Designing a minibinder against a MarR family regulator

The target is a MarR family winged helix-turn-helix transcriptional regulator from Kiloniella.

Target sequence: MPLNPTDVTSCTCAGLRKATRLISQNYDATLKPSGLKATQYTLLATVHKTGALPMKQLASVLGMDRTTLTRNLKPVIHKGFIQNETDTDQRIRLVRITKEGTRALHEATPLWQVAQNRAIEVLGQKNWNSLMLVIDKISSEEE

Starting binder sequence: SNLFEEIFDIAMTTKDPDEAEDLVSSYLLNRFVEVDDDDEEMEALFEAGLAFMESLVAYLRRNQ

Modelled complex:
């Protein structure tokens, strides 16, 4: 049954916010034994993959503004999982995962995989693929 | 030292909005990372610092 795009109950923004809340609740619950929230897992996984980056580039990769990234970095730096170190150019600081952060990431990854598999099973493979394409399109429009 | 004076000095010395944002963000992390999570006054100060950084960076972007 096709949705009516002029129906206020079909708001794209509200729908995405609801979906994000529900999915995040499931990932957080599954990740709980690791001590990481889903956002913290994603932050560690991203920095591990990119290597050390200036905050501007890391914010862009994560789709966050600088304030949001700084707020998210504080607890994982406090835990010793990430460090914010100075490059030889004192005007640039680099965000890097630590050995403890890499260990925490690797210990959490099997739990993340359970959550990921569950999400794909609930959505079905075709719907999950379509969702990833939609997310990529939205990301491209933002720069 | 006065938090807001330090943020202002960092931002206005560099004058480049992207560099100012990176340096102030790093300064705030260094200053607040060891503060207990349940210290409501210090968490509020951290958030106020972030808000001030946003205002200064916006000013620098408008005046480039």
């Amino acid at each position: 049954m096709p949705l009516n795009p002029t129906d206020v109950t079909s708001c794209t923004c509200a729908g995405l916010r609801k979906a994000t809340r529900l999915i995040s609740q499931n990932y957080d619950a599954t990740l709980k034994p690791s001590g990481l929230k889903a956002t913290q897992y994603t932050l560690l996984a991203t920095v591990h993959k990119t290597g050390a980056l200036p905050m501007k580039q890391l914010a862009s990769v994560l789709g966050m503004d600088r304030t949001t990234l700084t707020r998210n970095l504080k607890p994982v730096i406090h835990k010793g999982f990430i460090q914010n170190e100075t490059d030889t150019d004192q005007r640039i600081r680099l965000v890097r995962i630590t050995k403890e952060g890499t260990r925490a990431l690797h210990e959490a990854t099997p739990l993340w995989q359970v959550a990921q598999n569950r999400a794909i099973e609930v959505l079905g493979q075709k719907n999950w693929n379509s969702l990833m394409l939609v997310i990529d399109k939205i990301s491209s429009e933002e720069e | 030292s006065n938090l807001f004076e330090e943020i202002f000095d960092i931002a206005m010395t560099t004058k480049d909005p992207d560099e100012a944002e990176d340096l102030v963000s790093s300064y705030l992390l260094n200053r607040f990372v060891e503060v207990d999570d349940d210290d409501e006054e210090m968490e509020a100060l951290f958030e106020a610092g972030l808000a001030f950084m946003e205002s200064l960076v916006a000013y620098l972007r408008r005046n480039q």

All structures and effects described here are computed predictions, and none has been checked by experiment.

1. What do Glu21Met in the binder's second helix and Leu56Asn in its third do together? Prediction: affinity increases, and this design becomes the current lead. Met21 gives up glutamate's salt bridge to the target's Arg66 but still lies against that side chain, while the binder's Asp18 gains a salt bridge and a backbone hydrogen bond to it. Binder Glu54 loses its hydrogen bond to target Thr67, and position 56 makes no lasting contact before or after. Arg66 may be well served by a nonpolar neighbour plus a nearby acid, though neither mutation is tested alone.

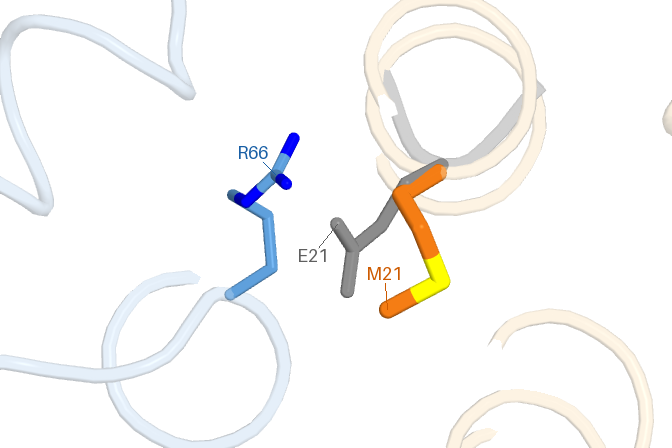
Glu21Met beside target Arg66, with the old side chain gray, the new one orange and target residues blue, as in all the close-ups. These views use one predicted model apiece and draw its polar contacts as dashes; the discussion ignores those that don't recur across predictions.

2. How does the current lead respond to Glu34Ala, in the loop between those helices, with Leu50Arg in the third helix? Prediction: affinity decreases sharply, and the model cannot place the binder reliably. In the lead, Glu34 only grazes the target's His78, whereas Leu50 rests against its Thr67, Thr70 and Arg71. Putting a positive charge beside Arg71 is the likelier problem, but the pair cannot be separated.

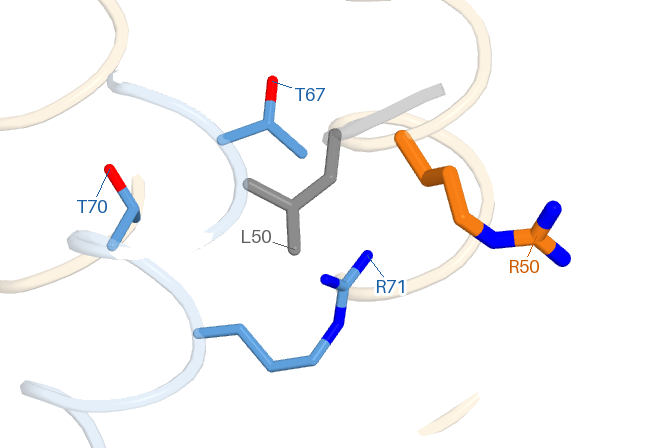
Leu50Arg laid onto the lead's pose, with target Thr67, Thr70 and Arg71.

3. What about Leu29Met alone, in the second helix? Prediction: the effect is strongly negative. Leu29 nestles among the target's Thr70, Leu73, Lys74 and Ile77. Methionine keeps most of these neighbours but trades Lys74 for Asn84. Both side chains are hydrophobic, so the result suggests that this patch needs leucine's particular shape.

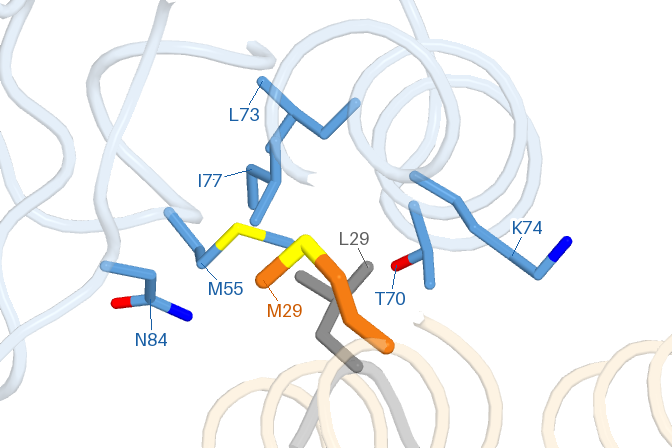
Leu29Met among target Met55, Thr70, Leu73, Lys74, Ile77 and Asn84.

4. What follows from combining Leu23His, Asn30His, Phe32Met and Phe46His? Prediction: a large decrease in affinity, with no dependable bound structure. In the lead, Leu23 leans on the target's Arg91, while Asn30 and Phe32 just brush its Arg93 and Lys74, respectively. Phe46 covers target Thr70, Arg71 and Lys74. Its broad nonpolar ring suits the hydrocarbon parts of those side chains, and a smaller, polar histidine may not, although any of these mutations could contribute.

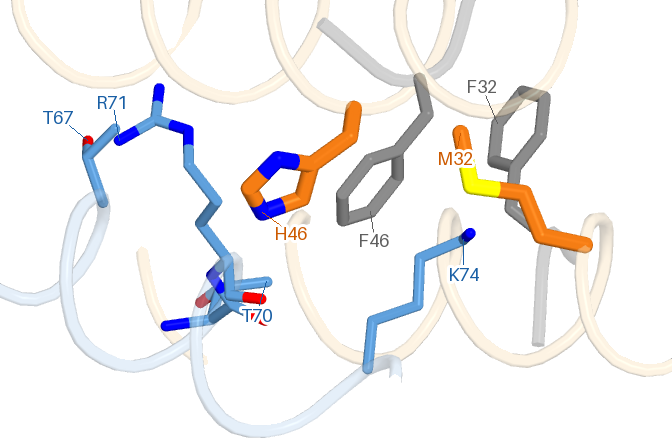
Phe46His and Phe32Met laid onto the lead's pose, with target Thr67, Thr70, Arg71 and Lys74.

5. How do Met21Asp and the loop mutation Val33Leu fare? Prediction: affinity decreases steeply, and the binder's placement becomes uncertain. Aspartate could pair with the target's Arg66, but it lacks the long nonpolar chain that Met21 lays against it. Val33 touches target Ile77 and His78, with a backbone hydrogen bond to the latter, and a larger leucine might crowd that spot. Either explanation is possible.

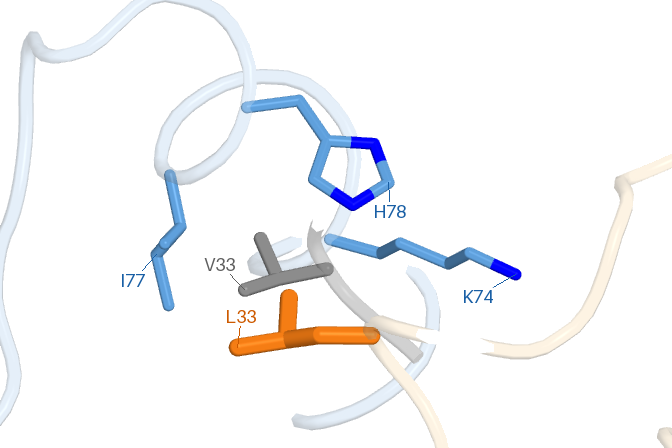
Val33Leu with target Lys74, Ile77 and His78.

6. What happens with Asp18Lys in the second helix and Glu54Asp in the third? Prediction: the effect is negative and large, and no reliable complex emerges. Asp18 forms salt bridges with the target's Lys56 and Arg66, so lysine would replace attraction with repulsion. That seems more damaging than shortening Glu54, which lies against target Thr67 and near the like-charged Asp65.

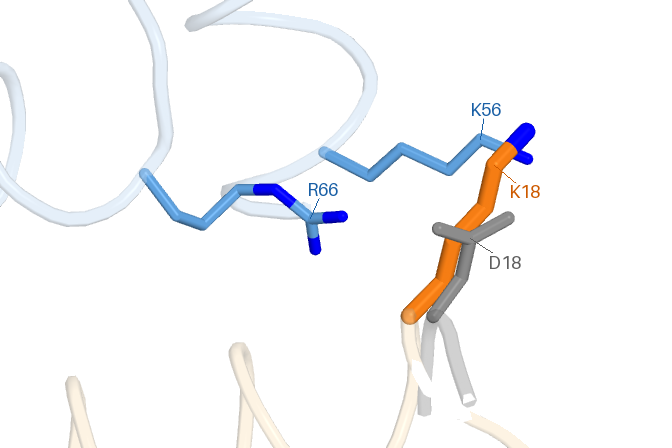
Asp18Lys laid onto the lead's pose, with target Lys56 and Arg66.

7. What does Leu50Gln do by itself? Prediction: affinity decreases markedly. Gln50 still reaches the target's Thr67 and Thr70 but no longer its Arg71. Nearby, binder Ser25 loses its hydrogen bond and contact with Thr70, and binder Glu47 stops lying against Arg71. A polar amide here appears to loosen the surrounding interface as well.

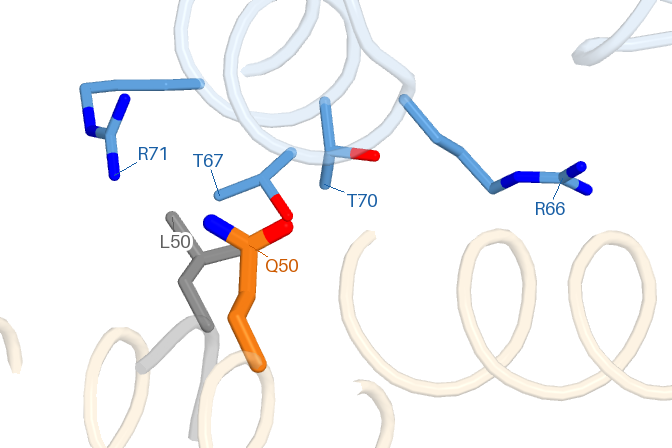
Leu50Gln with target Arg66, Thr67, Thr70 and Arg71.

8. Where do Glu19Asp, Leu29Phe, Asp37Asn and Glu47Gln take the design? Prediction: to a large decrease in affinity, without a trustworthy pose. In the lead, Glu19 and Glu47 form salt bridges with the target's Arg91 and Arg71, respectively, and Asp37 has no stable partner. Glutamine removes the charge facing Arg71, and phenylalanine may be too bulky for the patch that Leu29 occupies. The blame cannot be assigned to one mutation.

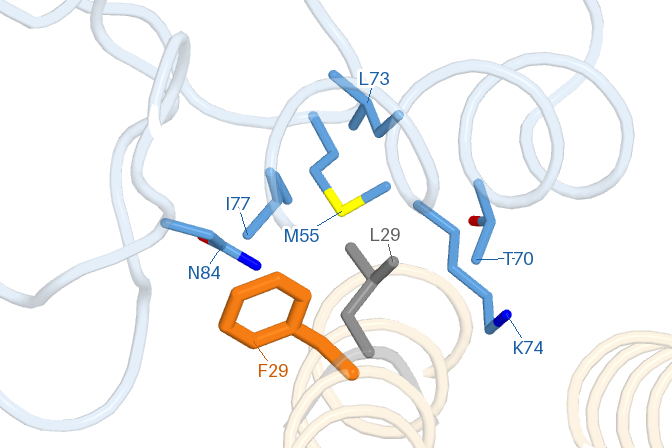
Leu29Phe laid onto the lead's pose, with target Met55, Thr70, Leu73, Lys74, Ile77 and Asn84.

9. And Leu50His on its own? Prediction: a strongly negative effect. His50 touches the target's Thr67 and hydrogen-bonds to its Thr70, but lets go of Arg71. Binder Ser25 again loses Thr70, and binder Glu47 its close fit against Arg71. New hydrogen bonds from the binder's Val35 backbone to target Lys74, and from its Glu54 to Thr67, do not compensate. Together with rounds 2 and 7, this suggests that nonpolar packing matters more at position 50 than hydrogen bonding.

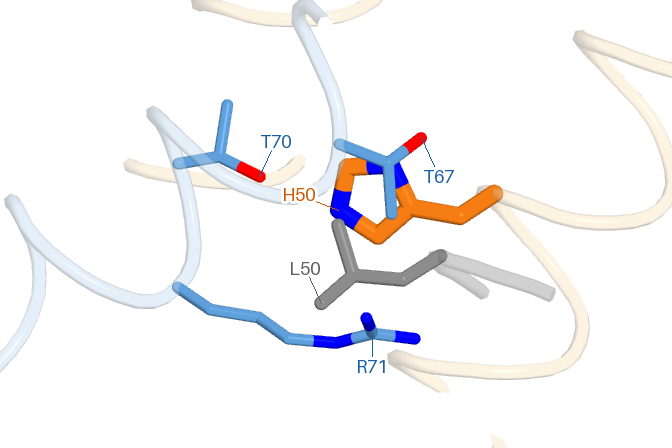
Leu50His with target Thr67, Thr70 and Arg71.

10. What comes of pairing Glu19Asp with Phe32Tyr? Prediction: affinity is essentially unchanged, so the current lead stays. The shorter Asp19 loses the salt bridge to the target's Arg91, and Tyr32 skims its Lys74 just as phenylalanine does. Both positions seem peripheral, which also makes Glu19Asp an unlikely cause of the drop in round 8.

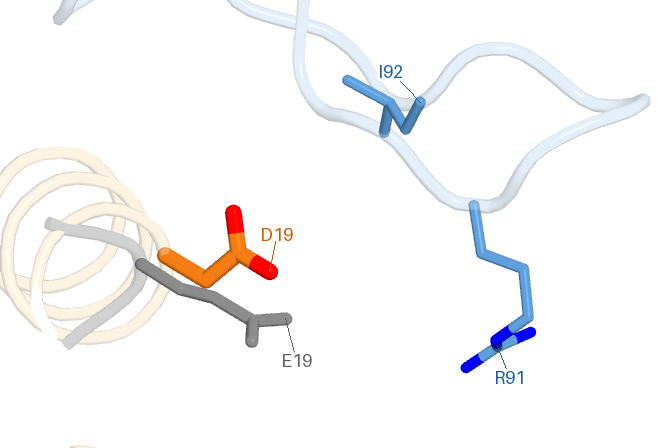
Glu19Asp with target Arg91 and Ile92.

11. What does Glu34Gly do in the loop? Prediction: affinity increases, making this the current lead. Glutamate hardly reaches the target's His78, but Gly34 hydrogen-bonds to it through the backbone. Elsewhere, the binder's Val33 gains contact with target Lys74, its Thr13 a hydrogen bond to Arg91, and its Leu23 contact with Ile92. Glycine allows backbone angles that other residues resist, which may let the loop settle closer.

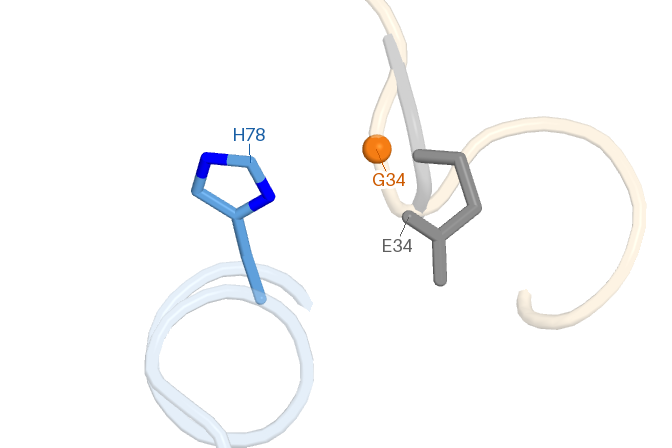
Glu34Gly beside target His78.

12. What is the effect of Glu54Asp alone? Prediction: it is about neutral, and the mutation is not kept. Either acid sits near the target's Asp65, so shortening the side chain leaves the like-charge pairing in place. This points to Asp18Lys as the main trouble in round 6.

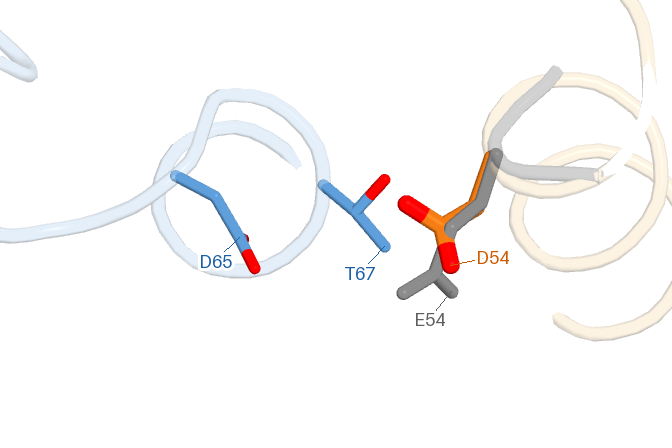
Glu54Asp with target Asp65 and Thr67.

13. How does the lead take Thr14Ile, Leu29Ile, Glu43Leu and Phe46Thr together? Prediction: affinity decreases greatly, and the model finds no convincing way to seat the binder. Thr14 has only glancing contact with the target's Arg91, and Glu43 forms a salt bridge with its Lys74. Isoleucine branches closer to the backbone than Leu29 does, and threonine is far smaller than Phe46. Disturbing both hydrophobic anchors around target Thr70 and Lys74 is a plausible cause, though neither is isolated here.

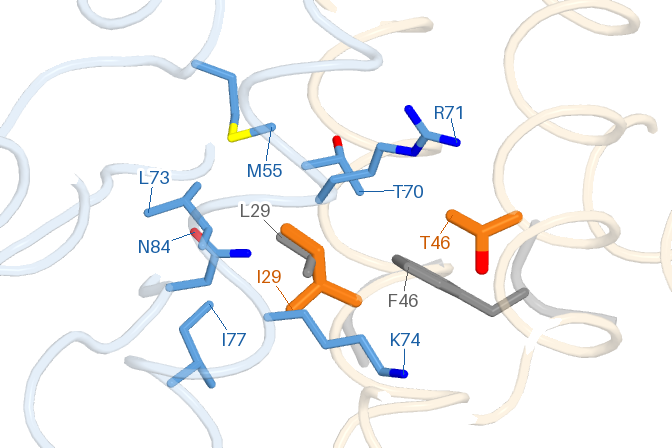
Leu29Ile and Phe46Thr with target Met55, Thr70, Arg71, Leu73, Lys74, Ile77 and Asn84.

14. What about Asn30Glu in the second helix? Prediction: affinity stays about level, and the lead is retained. Glu30 turns a faint contact with the target's Arg93 into a salt bridge. An ion pair at the edge of an interface may gain little, since water already satisfies both charges.

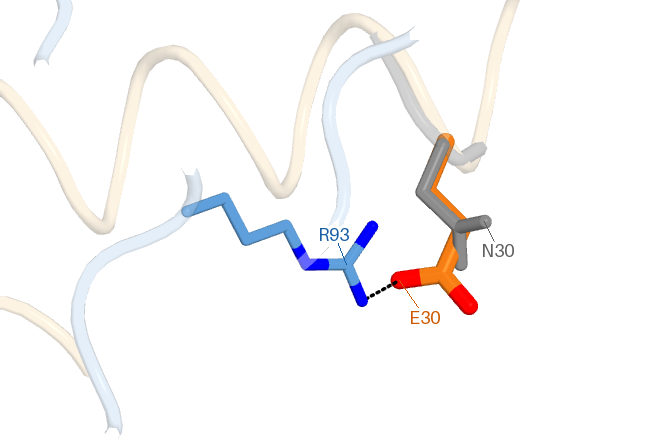
Asn30Glu beside target Arg93.

15. What results from Ser25Gln, Val33Ala, Glu43Met and Glu54Asp? Prediction: the effect is positive, and all of them pass into the current lead. Gln25 keeps serine's hydrogen bond to the target's Thr70, reaches its Met55, and hydrogen-bonds to both the side chain and backbone of its Arg66. Ala33 gives up valine's packing against target Lys74, Ile77 and His78, but its backbone bonds to His78. Met43 replaces a salt bridge to Lys74 with nonpolar contact, and Asp54 lightly touches target Thr67.
The binder also gains hydrogen bonds from the Val35 backbone to Lys74 and from Asp36 to His78, and its Met53 meets Arg66. It loses the Thr13 bond to target Arg91, and the packing of Asp22 and Leu23 against target Lys56 and Ile92. Glutamine's longer reach is an appealing explanation, but the credit belongs to the set.

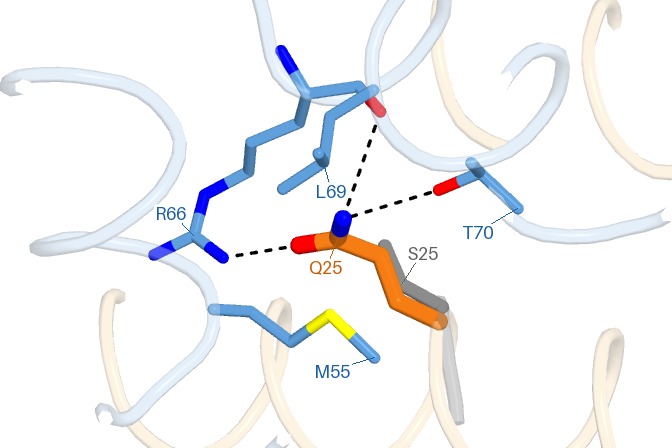
Ser25Gln with target Met55, Arg66, Leu69 and Thr70.

16. How do Met21Gln, Ser26Phe, Ala33Arg and Val35Glu play out? Prediction: affinity decreases substantially. Gln21 adds a hydrogen bond to the target's Arg66, while binder Gln25 loses one. Phe26 lies against target Asn84 and Arg93 but gives up serine's hydrogen bond to Asn84. Arg33 loses the backbone bond to target His78 and merely skirts it and Ile77, while the Glu35 backbone bonds to both Lys74 and His78. Binder Asp54 gains a bond to target Thr67, but Asp22 and Asp36 lose theirs to the Lys56 backbone and His78. These mixed exchanges do not clearly explain so large a drop.

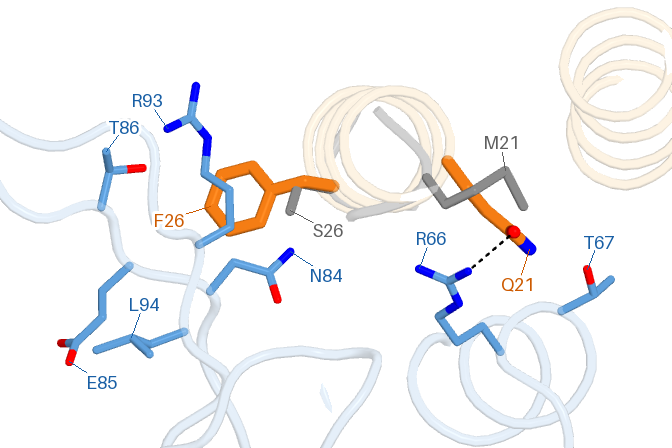
Ser26Phe and Met21Gln with target Arg66, Thr67, Asn84, Glu85, Thr86, Arg93 and Leu94.

17. What do Asp18His, Met21Asp, Asp22Met and Phe32Gln do in combination? Prediction: the effect is heavily negative, leaving the binding mode unresolved. In the lead, Asp18 pairs with the target's Lys56 and Arg66, and Asp22 pairs with Arg66, touches Met55 and bonds to the Lys56 backbone. Removing both acids probably dismantles this network, and a new one at position 21, in place of methionine's contact with Arg66, does not rescue it. Phe32, only at the fringe of target Lys74, seems less likely to matter.

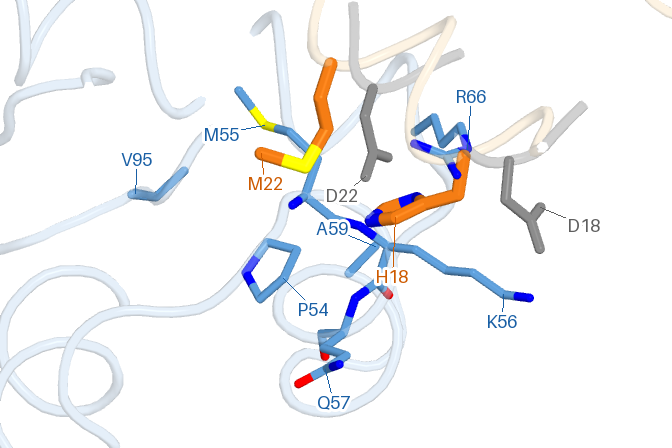
Asp22Met and Asp18His laid onto the lead's pose, with target Pro54, Met55, Lys56, Gln57, Ala59, Arg66 and Val95.

The best design is the lead from round 15, carrying Glu21Met, Ser25Gln, Val33Ala, Glu34Gly, Glu43Met, Glu54Asp and Leu56Asn. Its predicted affinity is far higher than that of the start, and its interface is modelled with confidence.

Final binder sequence: SNLFEEIFDIAMTTKDPDEAMDLVQSYLLNRFAGVDDDDEEMMALFEAGLAFMDSNVAYLRRNQ

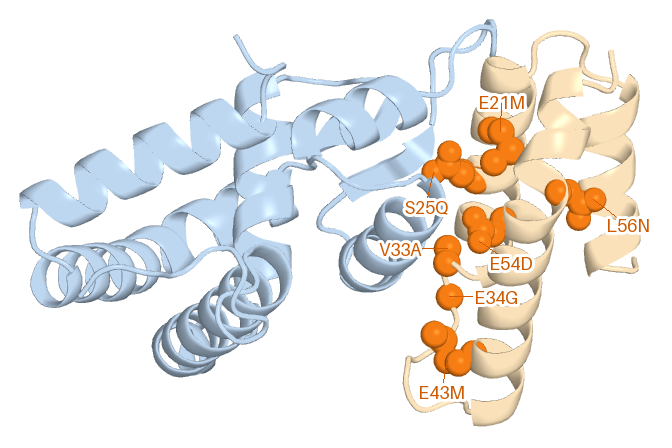
The final complex, with the target pale blue, the binder pale orange and side chains that differ from the start as orange spheres.

What does this target want from a binder? The predictions favor a hydrophobic centre of Leu29, Phe46 and Leu50, set against the target's helix from Thr67 to Ile77. The evidence is firmest for the leucines, where single substitutions are costly. Around this centre they favor acids facing positive residues: binder Asp18 and Asp22 at target Lys56 and Arg66, and binder Glu47 at target Arg71.

With less certainty, since these mutations arrive in groups, they favor Met21 and Met43 along the target's Arg66 and Lys74, and a long hydrogen-bonding Gln25 between its Arg66 and Thr70. In the binder's loop, small residues, Gly34 and perhaps Ala33, appear to help the backbone approach target Lys74 and His78. The predictions argue against polar side chains at binder position 50, reshaping Leu29, and removing or reversing the charges at 18 and 22, and they give little reward for a peripheral salt bridge from position 19 or 30.